# Editing a minibinder against the lambda side tail fibre

The starting design is a 67-residue minibinder with three helices, set against repeat 2 of Stf, the side tail fibre protein of bacteriophage lambda.

Target: MTTYYVNELSGLYSLPVVKPSATTGVGGRLRRYSGSITLNTQTTADTIVVAQIPAGADFAFGVITSSVSLGTSTVAIGYAGATGAYRAAATFTATDTPTPFGVTAAVKAAPLLTEQQVFITIGVASLPASGTLVVDLYFANV

Starting binder: GDDDDDEGSADNEKFSRNADLFREFVRENFGAKKVKPMVAELIKNMGDSAADRRRFARILKRKIKAQ

The two are predicted to dock like this:
Amino acid sequence: MTTYYVNELSGLYSLPVVKPSATTGVGGRLRRYSGSITLNTQTTADTIVVAQIPAGADFAFGVITSSVSLGTSTVAIGYAGATGAYRAAATFTATDTPTPFGVTAAVKAAPLLTEQQVFITIGVASLPASGTLVVDLYFANV
Amino acid sequence: GDDDDDEGSADNEKFSRNADLFREFVRENFGAKKVKPMVAELIKNMGDSAADRRRFARILKRKIKAQ
């Protein structure tokens, strides 16, 4: 079991094609928490930490983008006790195509009571040996 | 007649805010042409409750028509 951290948490680079621009112009009402990870055959026993989200943040939606198909692997995005809280475990095969996500329970949920570490959980198969995966989480009220 | 957007539900208020934020986010970051396809993709990926997905889709349709 290995805990991986996105490039933004370890001083890194991001995908040139797939990253949305910075905080939107919606009156500054959205905060973006972005993490990119270099794919390197991470296994279903590994964890990929994406972001630390402060207390009071109120989930809006996310965007997932990958430079390669993730094949038969599933990725879930969430936190301890609810690993699919933001994205239910599902495959992701689109390439270079920013794809929105956000389960309705997360959209309806109250703002976070405590800081949360958000991470990717891998299922079914290991991630590909190369490529870059980017996860953007957008929260209101921060 | 019937206005489903304003049945006094806190869930409706969150969905309505989210619909506005997502549409403006897409317009600003990807362009107006991407709004319809990205909204459709978001709705597809909200699949944890069919009722809530339909509610969100209905709210978005009304907002698009109001523009």

Every structure and binding effect here is inferred by computation, not observed.

Binder helix 1 lies across the target's strands around F61 and reaches its short helix at V107 and K108. Binder helix 2 runs along target P100 and F101, while the following loop and helix 3 meet target T104.

Each trial edits the baseline, the best design so far. Edited residues always belong to the binder.

## Trial 1: R17E, E28L, S49Y

In helix 1, R17 forms a salt bridge with target D58 and E28 rests on target G25. Loop residue S49 grazes target T104. What does reversing one charge and adding two hydrophobic side chains do?

Result: The edits are predicted to impair binding severely, leaving no reliable pose. E17 would face D58 with a like charge, a plausible cause, though the other edits may contribute.

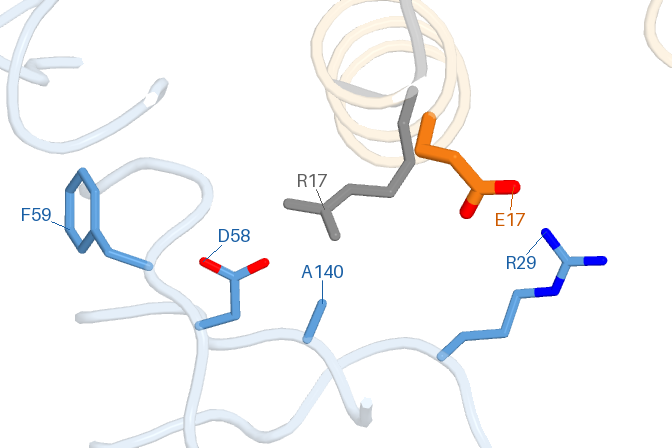
R17E near target R29, D58, F59 and A140, with the old side chain gray, the new one orange and target residues blue. Each close-up shows one of several predicted models, with close polar atoms joined by dashes; only those that persist from model to model count as bonds in the text.

## Trial 2: N12G, F25W, R53K

F25, in helix 1, lies against target F61, V63 and Y138. N12 has no lasting target contact, and R53, in helix 3, only brushes target T104. How does a larger ring fare alongside two peripheral edits?

Result: This variant is predicted to improve binding and becomes the baseline. W25 keeps the old partners, adds target L30 and hydrogen-bonds to Y138, while G12 and K53 gain nothing. Elsewhere, binder R17 picks up target A140, and binder N18 shifts a backbone hydrogen bond from target A60 to F59. Tryptophan's broad ring and NH donor probably suit this patch, although its effect is not isolated.

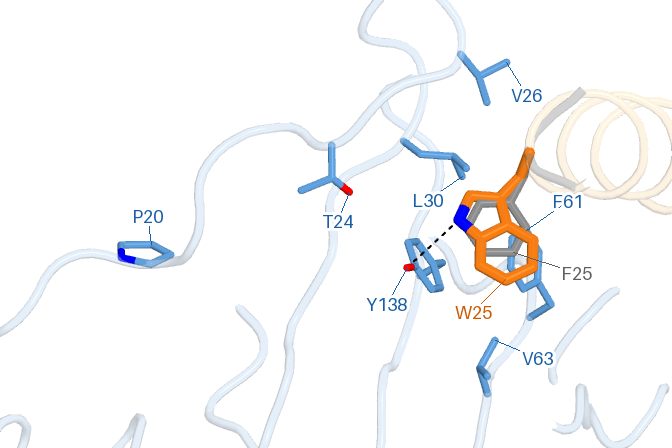
F25W among target L30, F61, V63 and Y138.

## Trial 3: F15M, N18S, A50P

In helix 1, F15 sits against target T104, V107 and K108, and N18 hydrogen-bonds to the backbone of target F59 and V107. A50, in helix 3, has no stable contact. What follows from these replacements?

Result: Binding is predicted to be greatly impaired, and the binder cannot be placed with confidence. Flexible methionine may cover the target helix less well than a flat ring, but the three effects cannot be separated.

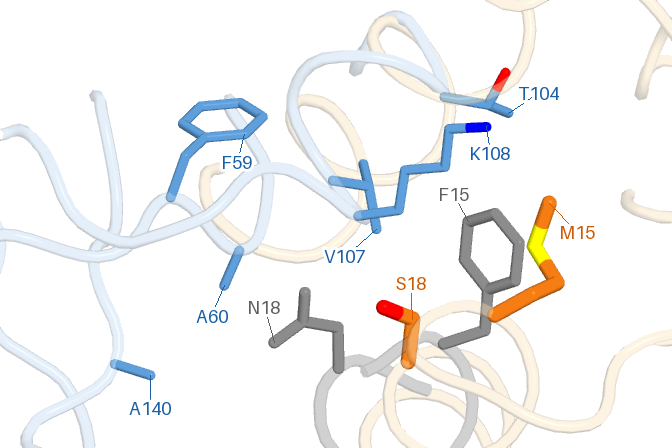
N18S and F15M, overlaid on the baseline pose, near target F59, A60, V107 and K108.

## Trial 4: F15M, M46H, D48T

F15 leans on the target helix. In the binder's loop, M46 touches target T104, and D48 hydrogen-bonds to T104 and the backbone of target T104 and A105. How does the design respond?

Result: The prediction is sharply impaired binding, with an uncertain pose. D48 appears to cap the start of the target helix, where backbone NH groups welcome a negative charge. Short, neutral threonine may do this poorly, and F15M is again a suspect.

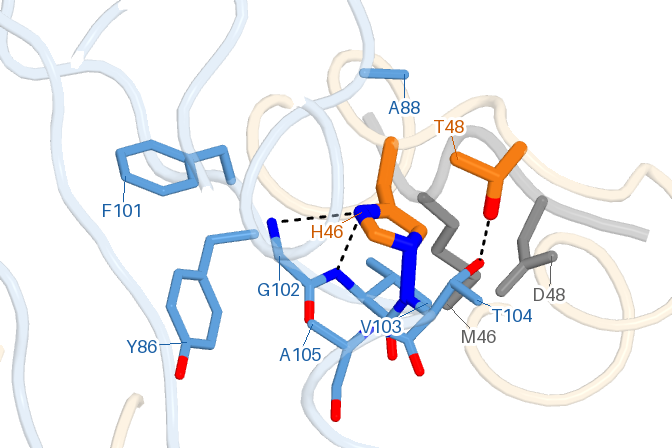
M46H and D48T beside target G102, V103, T104 and A105.

## Trial 5: F30A, D52N, F56W

F30, in helix 1, contacts target P98. In helix 3, D52 forms a salt bridge with target K108 and F56 meets target V107. What happens when one ring goes, another grows and an acid becomes neutral?

Result: Together they are predicted to impair binding heavily, and no trustworthy complex emerges. Asparagine cannot supply the salt bridge, and alanine offers P98 little surface. Either could matter.

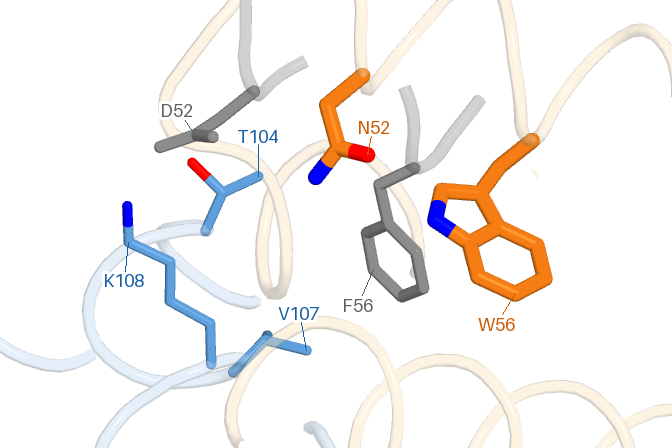
D52N and F56W, overlaid on the baseline pose, near target T104, V107 and K108.

## Trial 6: K14Q, E24N, E28H

K14 pairs with target D58 and hydrogen-bonds to the backbone of target A109. Farther along helix 1, E24 and E28 touch target V26, E28 also bonding to its backbone. What is the effect of replacing three charged residues?

Result: A large impairment of binding is predicted, without a dependable pose. Position 14 may need a long, positive side chain, though disturbed contacts at V26 could also count.

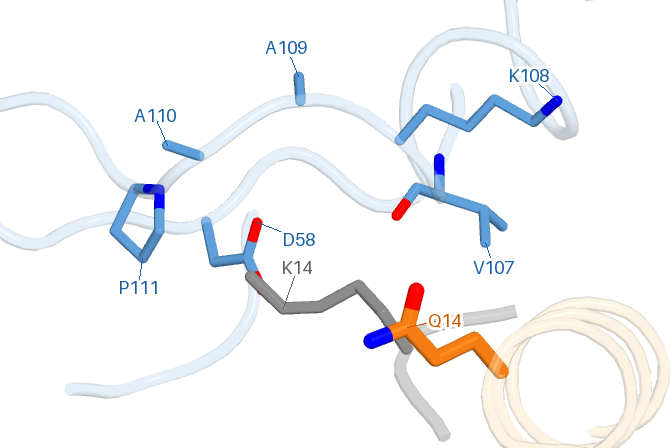
K14Q near target D58, K108, A109 and A110.

## Trial 7: K14R, N18S, V39A

K14 links target D58 and A109, and N18 lies against target A60 and V107, bonding to nearby backbone. V39, in helix 2, makes no consistent target contact. What comes of a larger basic residue and two smaller side chains?

Result: The combination is predicted to improve binding, so it is the new baseline. R14 gives up the D58 salt bridge, hydrogen-bonds to the backbone of target K108 and lies along K108, A109 and A110. S18 bonds to the A60 backbone. A39 still has no partner, and binder L21 and E28 lose touch with target V26.

Arginine's reach and serine's compact hydroxyl may fit the exposed backbone well, but neither can be credited alone. N18S is evidently tolerated here, which points toward F15M or A50P in trial 3.

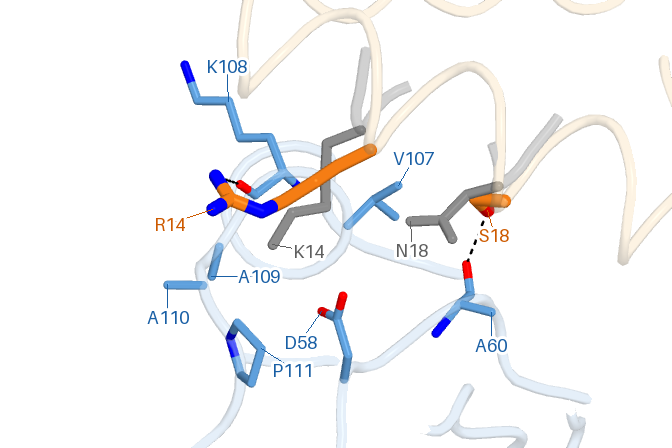
K14R and N18S near target D58, A60, K108, A109 and A110.

## Trial 8: F15L, D52A, K53F

F15 and D52 both contact target T104 and K108, with D52 making a salt bridge to the lysine. K53 skims T104. How does a more hydrophobic set fare?

Result: These edits are predicted to impair binding drastically, and the pose is unresolved. Losing both a ring and a complementary charge around K108 is a likely explanation.

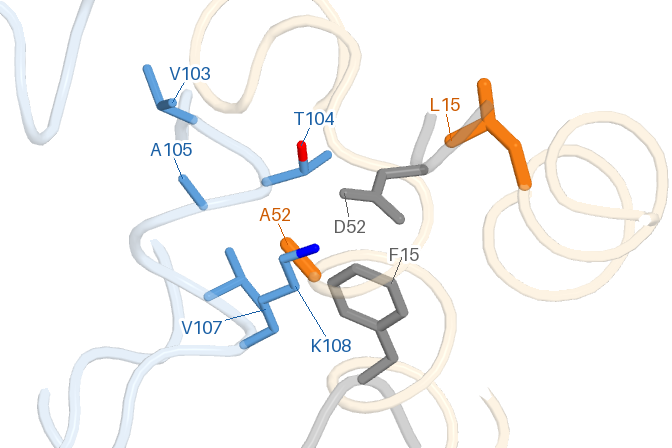
F15L and D52A, overlaid on the baseline pose, near target T104, V107 and K108.

## Trial 9: D11L, L21F, E41F

In helix 1, D11 pairs with target K108, and L21 nestles against target L30 and A140. E41, in helix 2, lies on target T99 and P100. What does extra hydrophobic bulk do?

Result: Binding is predicted to be strongly impaired, with no convincing placement. Leucine removes a salt bridge, and phenylalanine may fit poorly at position 21.

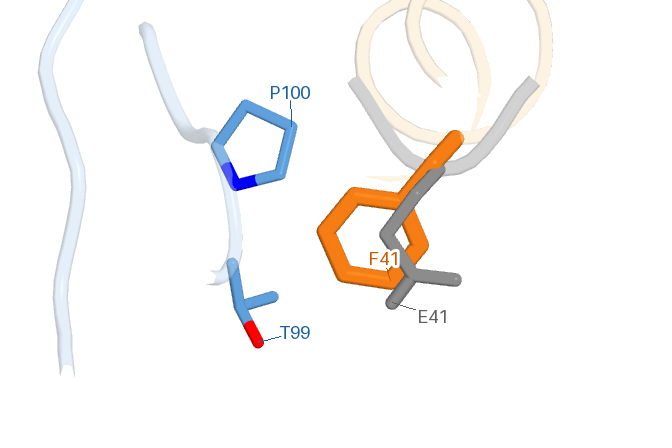
E41F, overlaid on the baseline pose, beside target T99 and P100.

## Trial 10: R17M, M46R, K53D

R17 pairs with target D58 and touches target A140. M46 covers target G102 and T104, and K53 lies just within reach of T104. What follows from redistributing charge?

Result: The variant is predicted to impair binding substantially and has no credible pose. As in trial 1, D58 loses its positive partner at position 17. R46 might also be costly to bury.

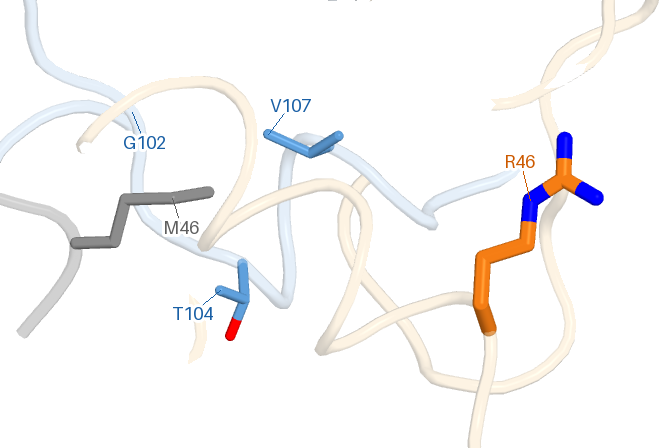
M46R, overlaid on the baseline pose, near target G102, T104 and V107.

## Trial 11: L21V, E24N, L42N

L21 contacts target L30 and A140, while E24 now lacks a regular partner. L42, in helix 2, rests on target P100 and F101. How do shorter or more polar side chains fare?

Result: Greatly impaired binding is predicted, and the binder's position is in doubt. Valine may fall short of its partners, and asparagine is a poor chemical match for proline and phenylalanine rings.

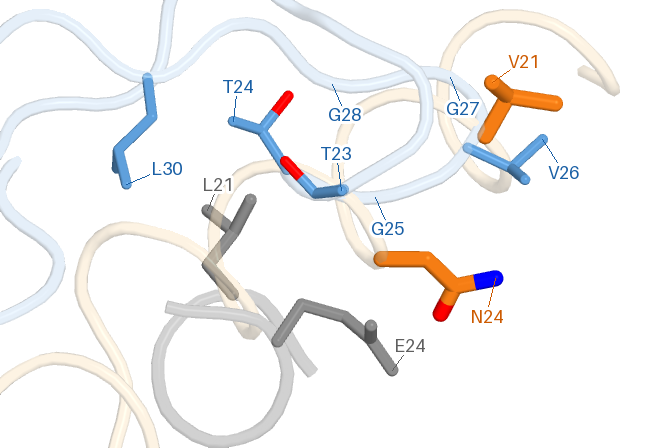
L21V and E24N, overlaid on the baseline pose, near target T24, V26 and L30.

## Trial 12: F15L, R17K, E28D

F15 lies on the target helix, R17 pairs with target D58, and E28 no longer has a persistent contact. What happens when each keeps its chemical class?

Result: The edits are predicted to impair binding severely. The binder shifts, and none of the new residues holds a lasting contact. Binder R14 and D48 lose hydrogen bonds to target K108 and T104 respectively, and binder N45 leaves target F101. Shape and reach seem to matter beyond hydrophobicity or charge.

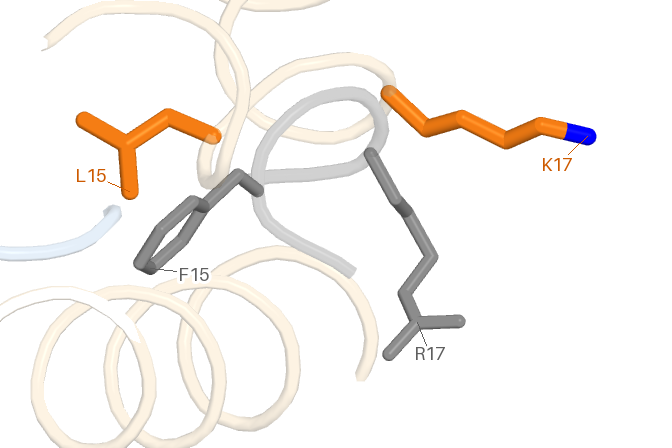
Close-up of F15L and R17K, with the two binders overlaid.

## Trial 13: D11N, L42I, K53E

D11 forms a salt bridge with target K108, L42 meets target P100 and F101, and K53 glances off target T104. What do an amide, an isomer and a charge reversal bring?

Result: They are predicted to impair binding greatly, with no pose to rely on. N11 lacks the charge to pair with K108, and isoleucine's earlier branch point may alter the fit against P100.

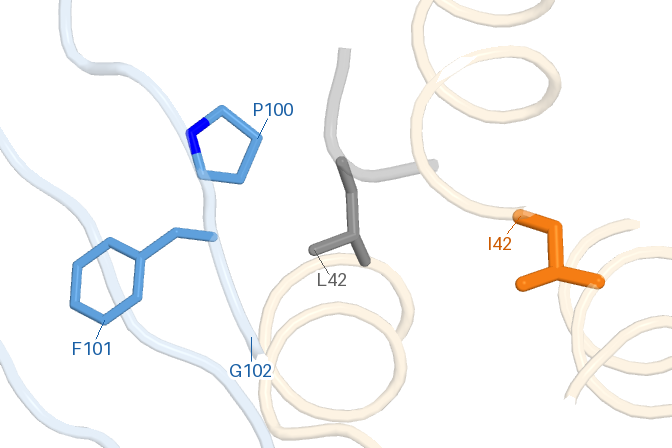
L42I, overlaid on the baseline pose, beside target P100, F101 and G102.

## Trial 14: D11L, E24F, F56L

D11 pairs with target K108, E24 has no fixed partner, and F56 now only brushes target V107. How does the design respond?

Result: The prediction is heavily impaired binding and an unsettled pose. The lost D11 salt bridge is a suspect shared with trials 9 and 13. F56L might also disturb the binder's own core.

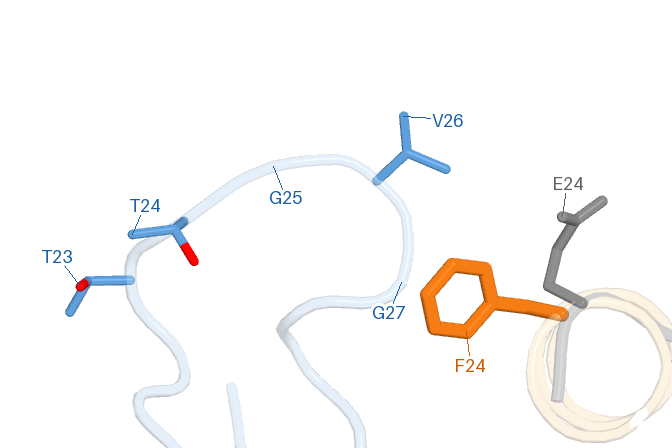
E24F near target T23, T24, G25 and V26.

## Trial 15: L21R, E24R, E41P

L21 touches target L30 and A140, E24 has no sustained contact, and E41 meets target T99 and P100. What do two arginines and a proline do?

Result: Binding is predicted to be sharply impaired, and no clear pose forms. R21 would bring charge to a nonpolar contact, while P41 could kink helix 2.

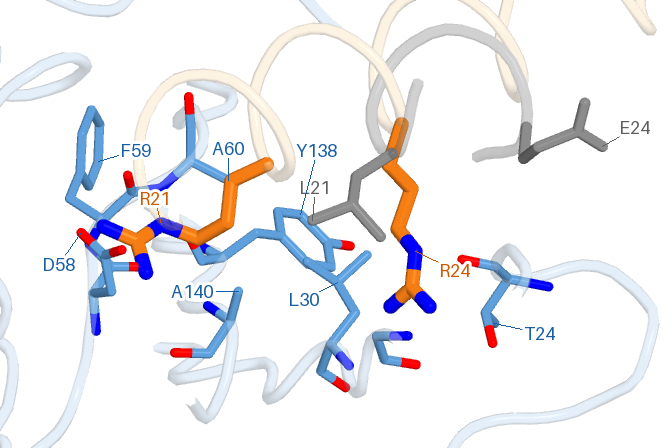
L21R and E24R, overlaid on the baseline pose, near target L30, D58, Y138 and A140.

## Trial 16: R14K, F30V, D52E

R14 bonds to the backbone of target K108, D52 pairs with that lysine's side chain, and F30 touches target P98. What happens with all charges preserved?

Result: This set is predicted to impair binding strongly, leaving the pose doubtful. Earlier baselines accommodate K14, so suspicion falls more on the missing F30 ring or the longer acid at 52.

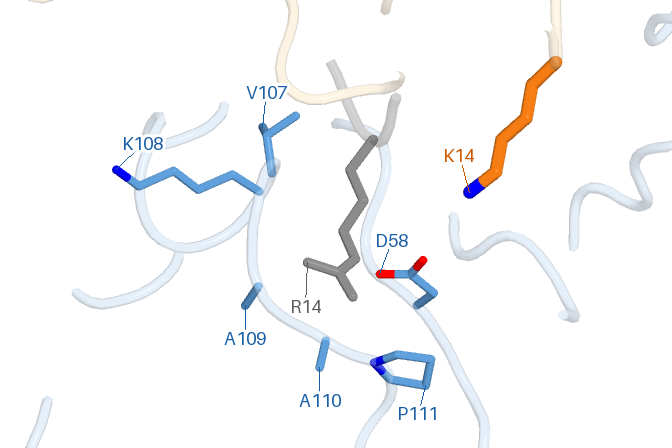
R14K, overlaid on the baseline pose, near target D58, K108, A109 and A110.

## Trial 17: F15M, W25F, M38R

F15 contacts the target helix, and W25 spans target L30, F61, V63 and Y138. M38, in helix 2, lightly touches target P98 and P100. How do these replacements fare?

Result: A major impairment of binding is predicted, with no secure pose. F25 cannot make tryptophan's hydrogen bond to Y138, but the starting design docks with F25, so F15M or M38R probably contributes.

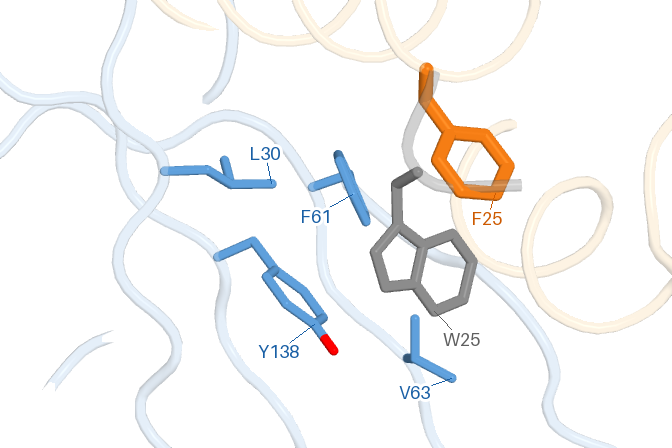
W25F, overlaid on the baseline pose, among target L30, F61, V63 and Y138.

## Trial 18: R14V, L42V, K53P

R14 stretches along target K108 to A110, L42 sits on target P100 and F101, and K53 grazes target T104. What comes of two valines and a proline?

Result: The edits are predicted to impair binding drastically, and placement is unreliable. Valine may be too short at either site, and proline could distort helix 3.

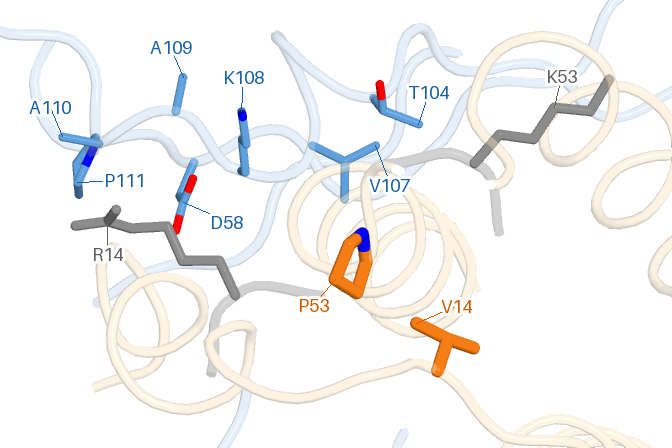
R14V and K53P, overlaid on the baseline pose, near target T104, K108, A109 and A110.

## Trial 19: L21W, N45I, D48I

L21 meets target L30 and A140. N45, in helix 2, hydrogen-bonds to the backbone of target P100, and D48 to that of target T104 and A105. What do hydrophobic replacements do here?

Result: Binding is predicted to be severely impaired, with no well-supported pose. Isoleucine side chains cannot make these hydrogen bonds, and tryptophan may overfill position 21.

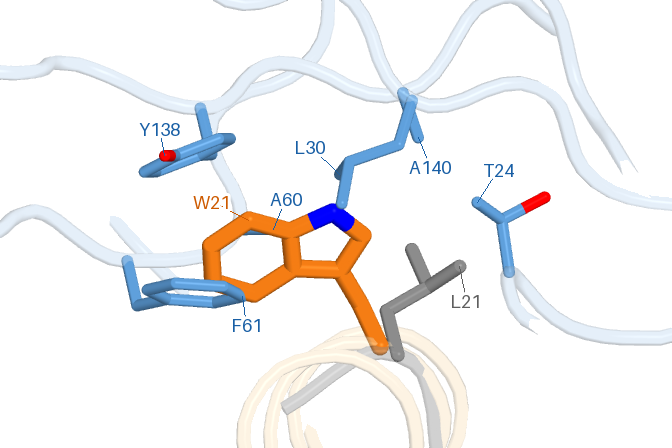
L21W, overlaid on the baseline pose, near target L30, F61, Y138 and A140.

## The final design

The best design comes from trial 7 and carries N12G, K14R, N18S, F25W, V39A and R53K. It is predicted to improve binding greatly over the start, and its interface is modelled with confidence.

Final binder: GDDDDDEGSADGERFSRSADLFREWVRENFGAKKVKPMAAELIKNMGDSAADKRRFARILKRKIKAQ

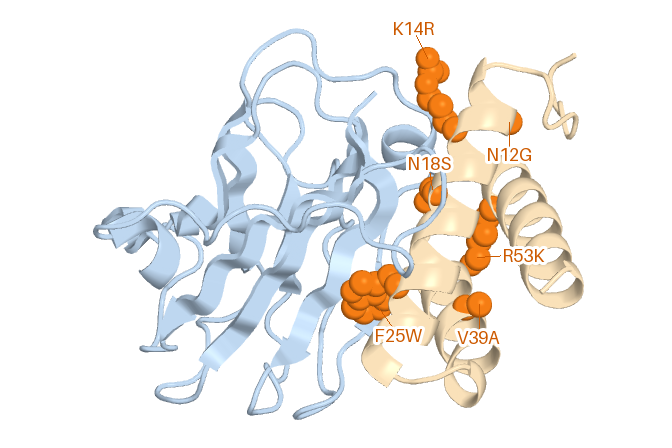
The final complex, with the target pale blue, the binder pale orange and side chains that differ from the start as orange spheres.

## What this target wants

Because every trial combines edits, preferences at single positions remain inferences.

The predictions favor a closely fitted hydrophobic face. Binder W25 covers target L30, F61, V63 and Y138, flanked by a leucine at 21 and a phenylalanine at 22, the latter never edited. Binder F15 lies on the target helix, F30 on target P98, L42 on target P100 and F101, and M46 on target G102 and T104.

They also favor matched charges: aspartates at binder 11 and 52 for target K108, and arginine at 17 for target D58. Exposed target backbone takes hydrogen bonds from binder R14, S18, N45 and D48, the last apparently capping the target helix.

The predictions argue against removing those charges or polar groups, giving up the rings at 15 and 30, reshaping the leucines at 21 and 42, or putting proline in the helices. Even chemically similar swaps deserve caution.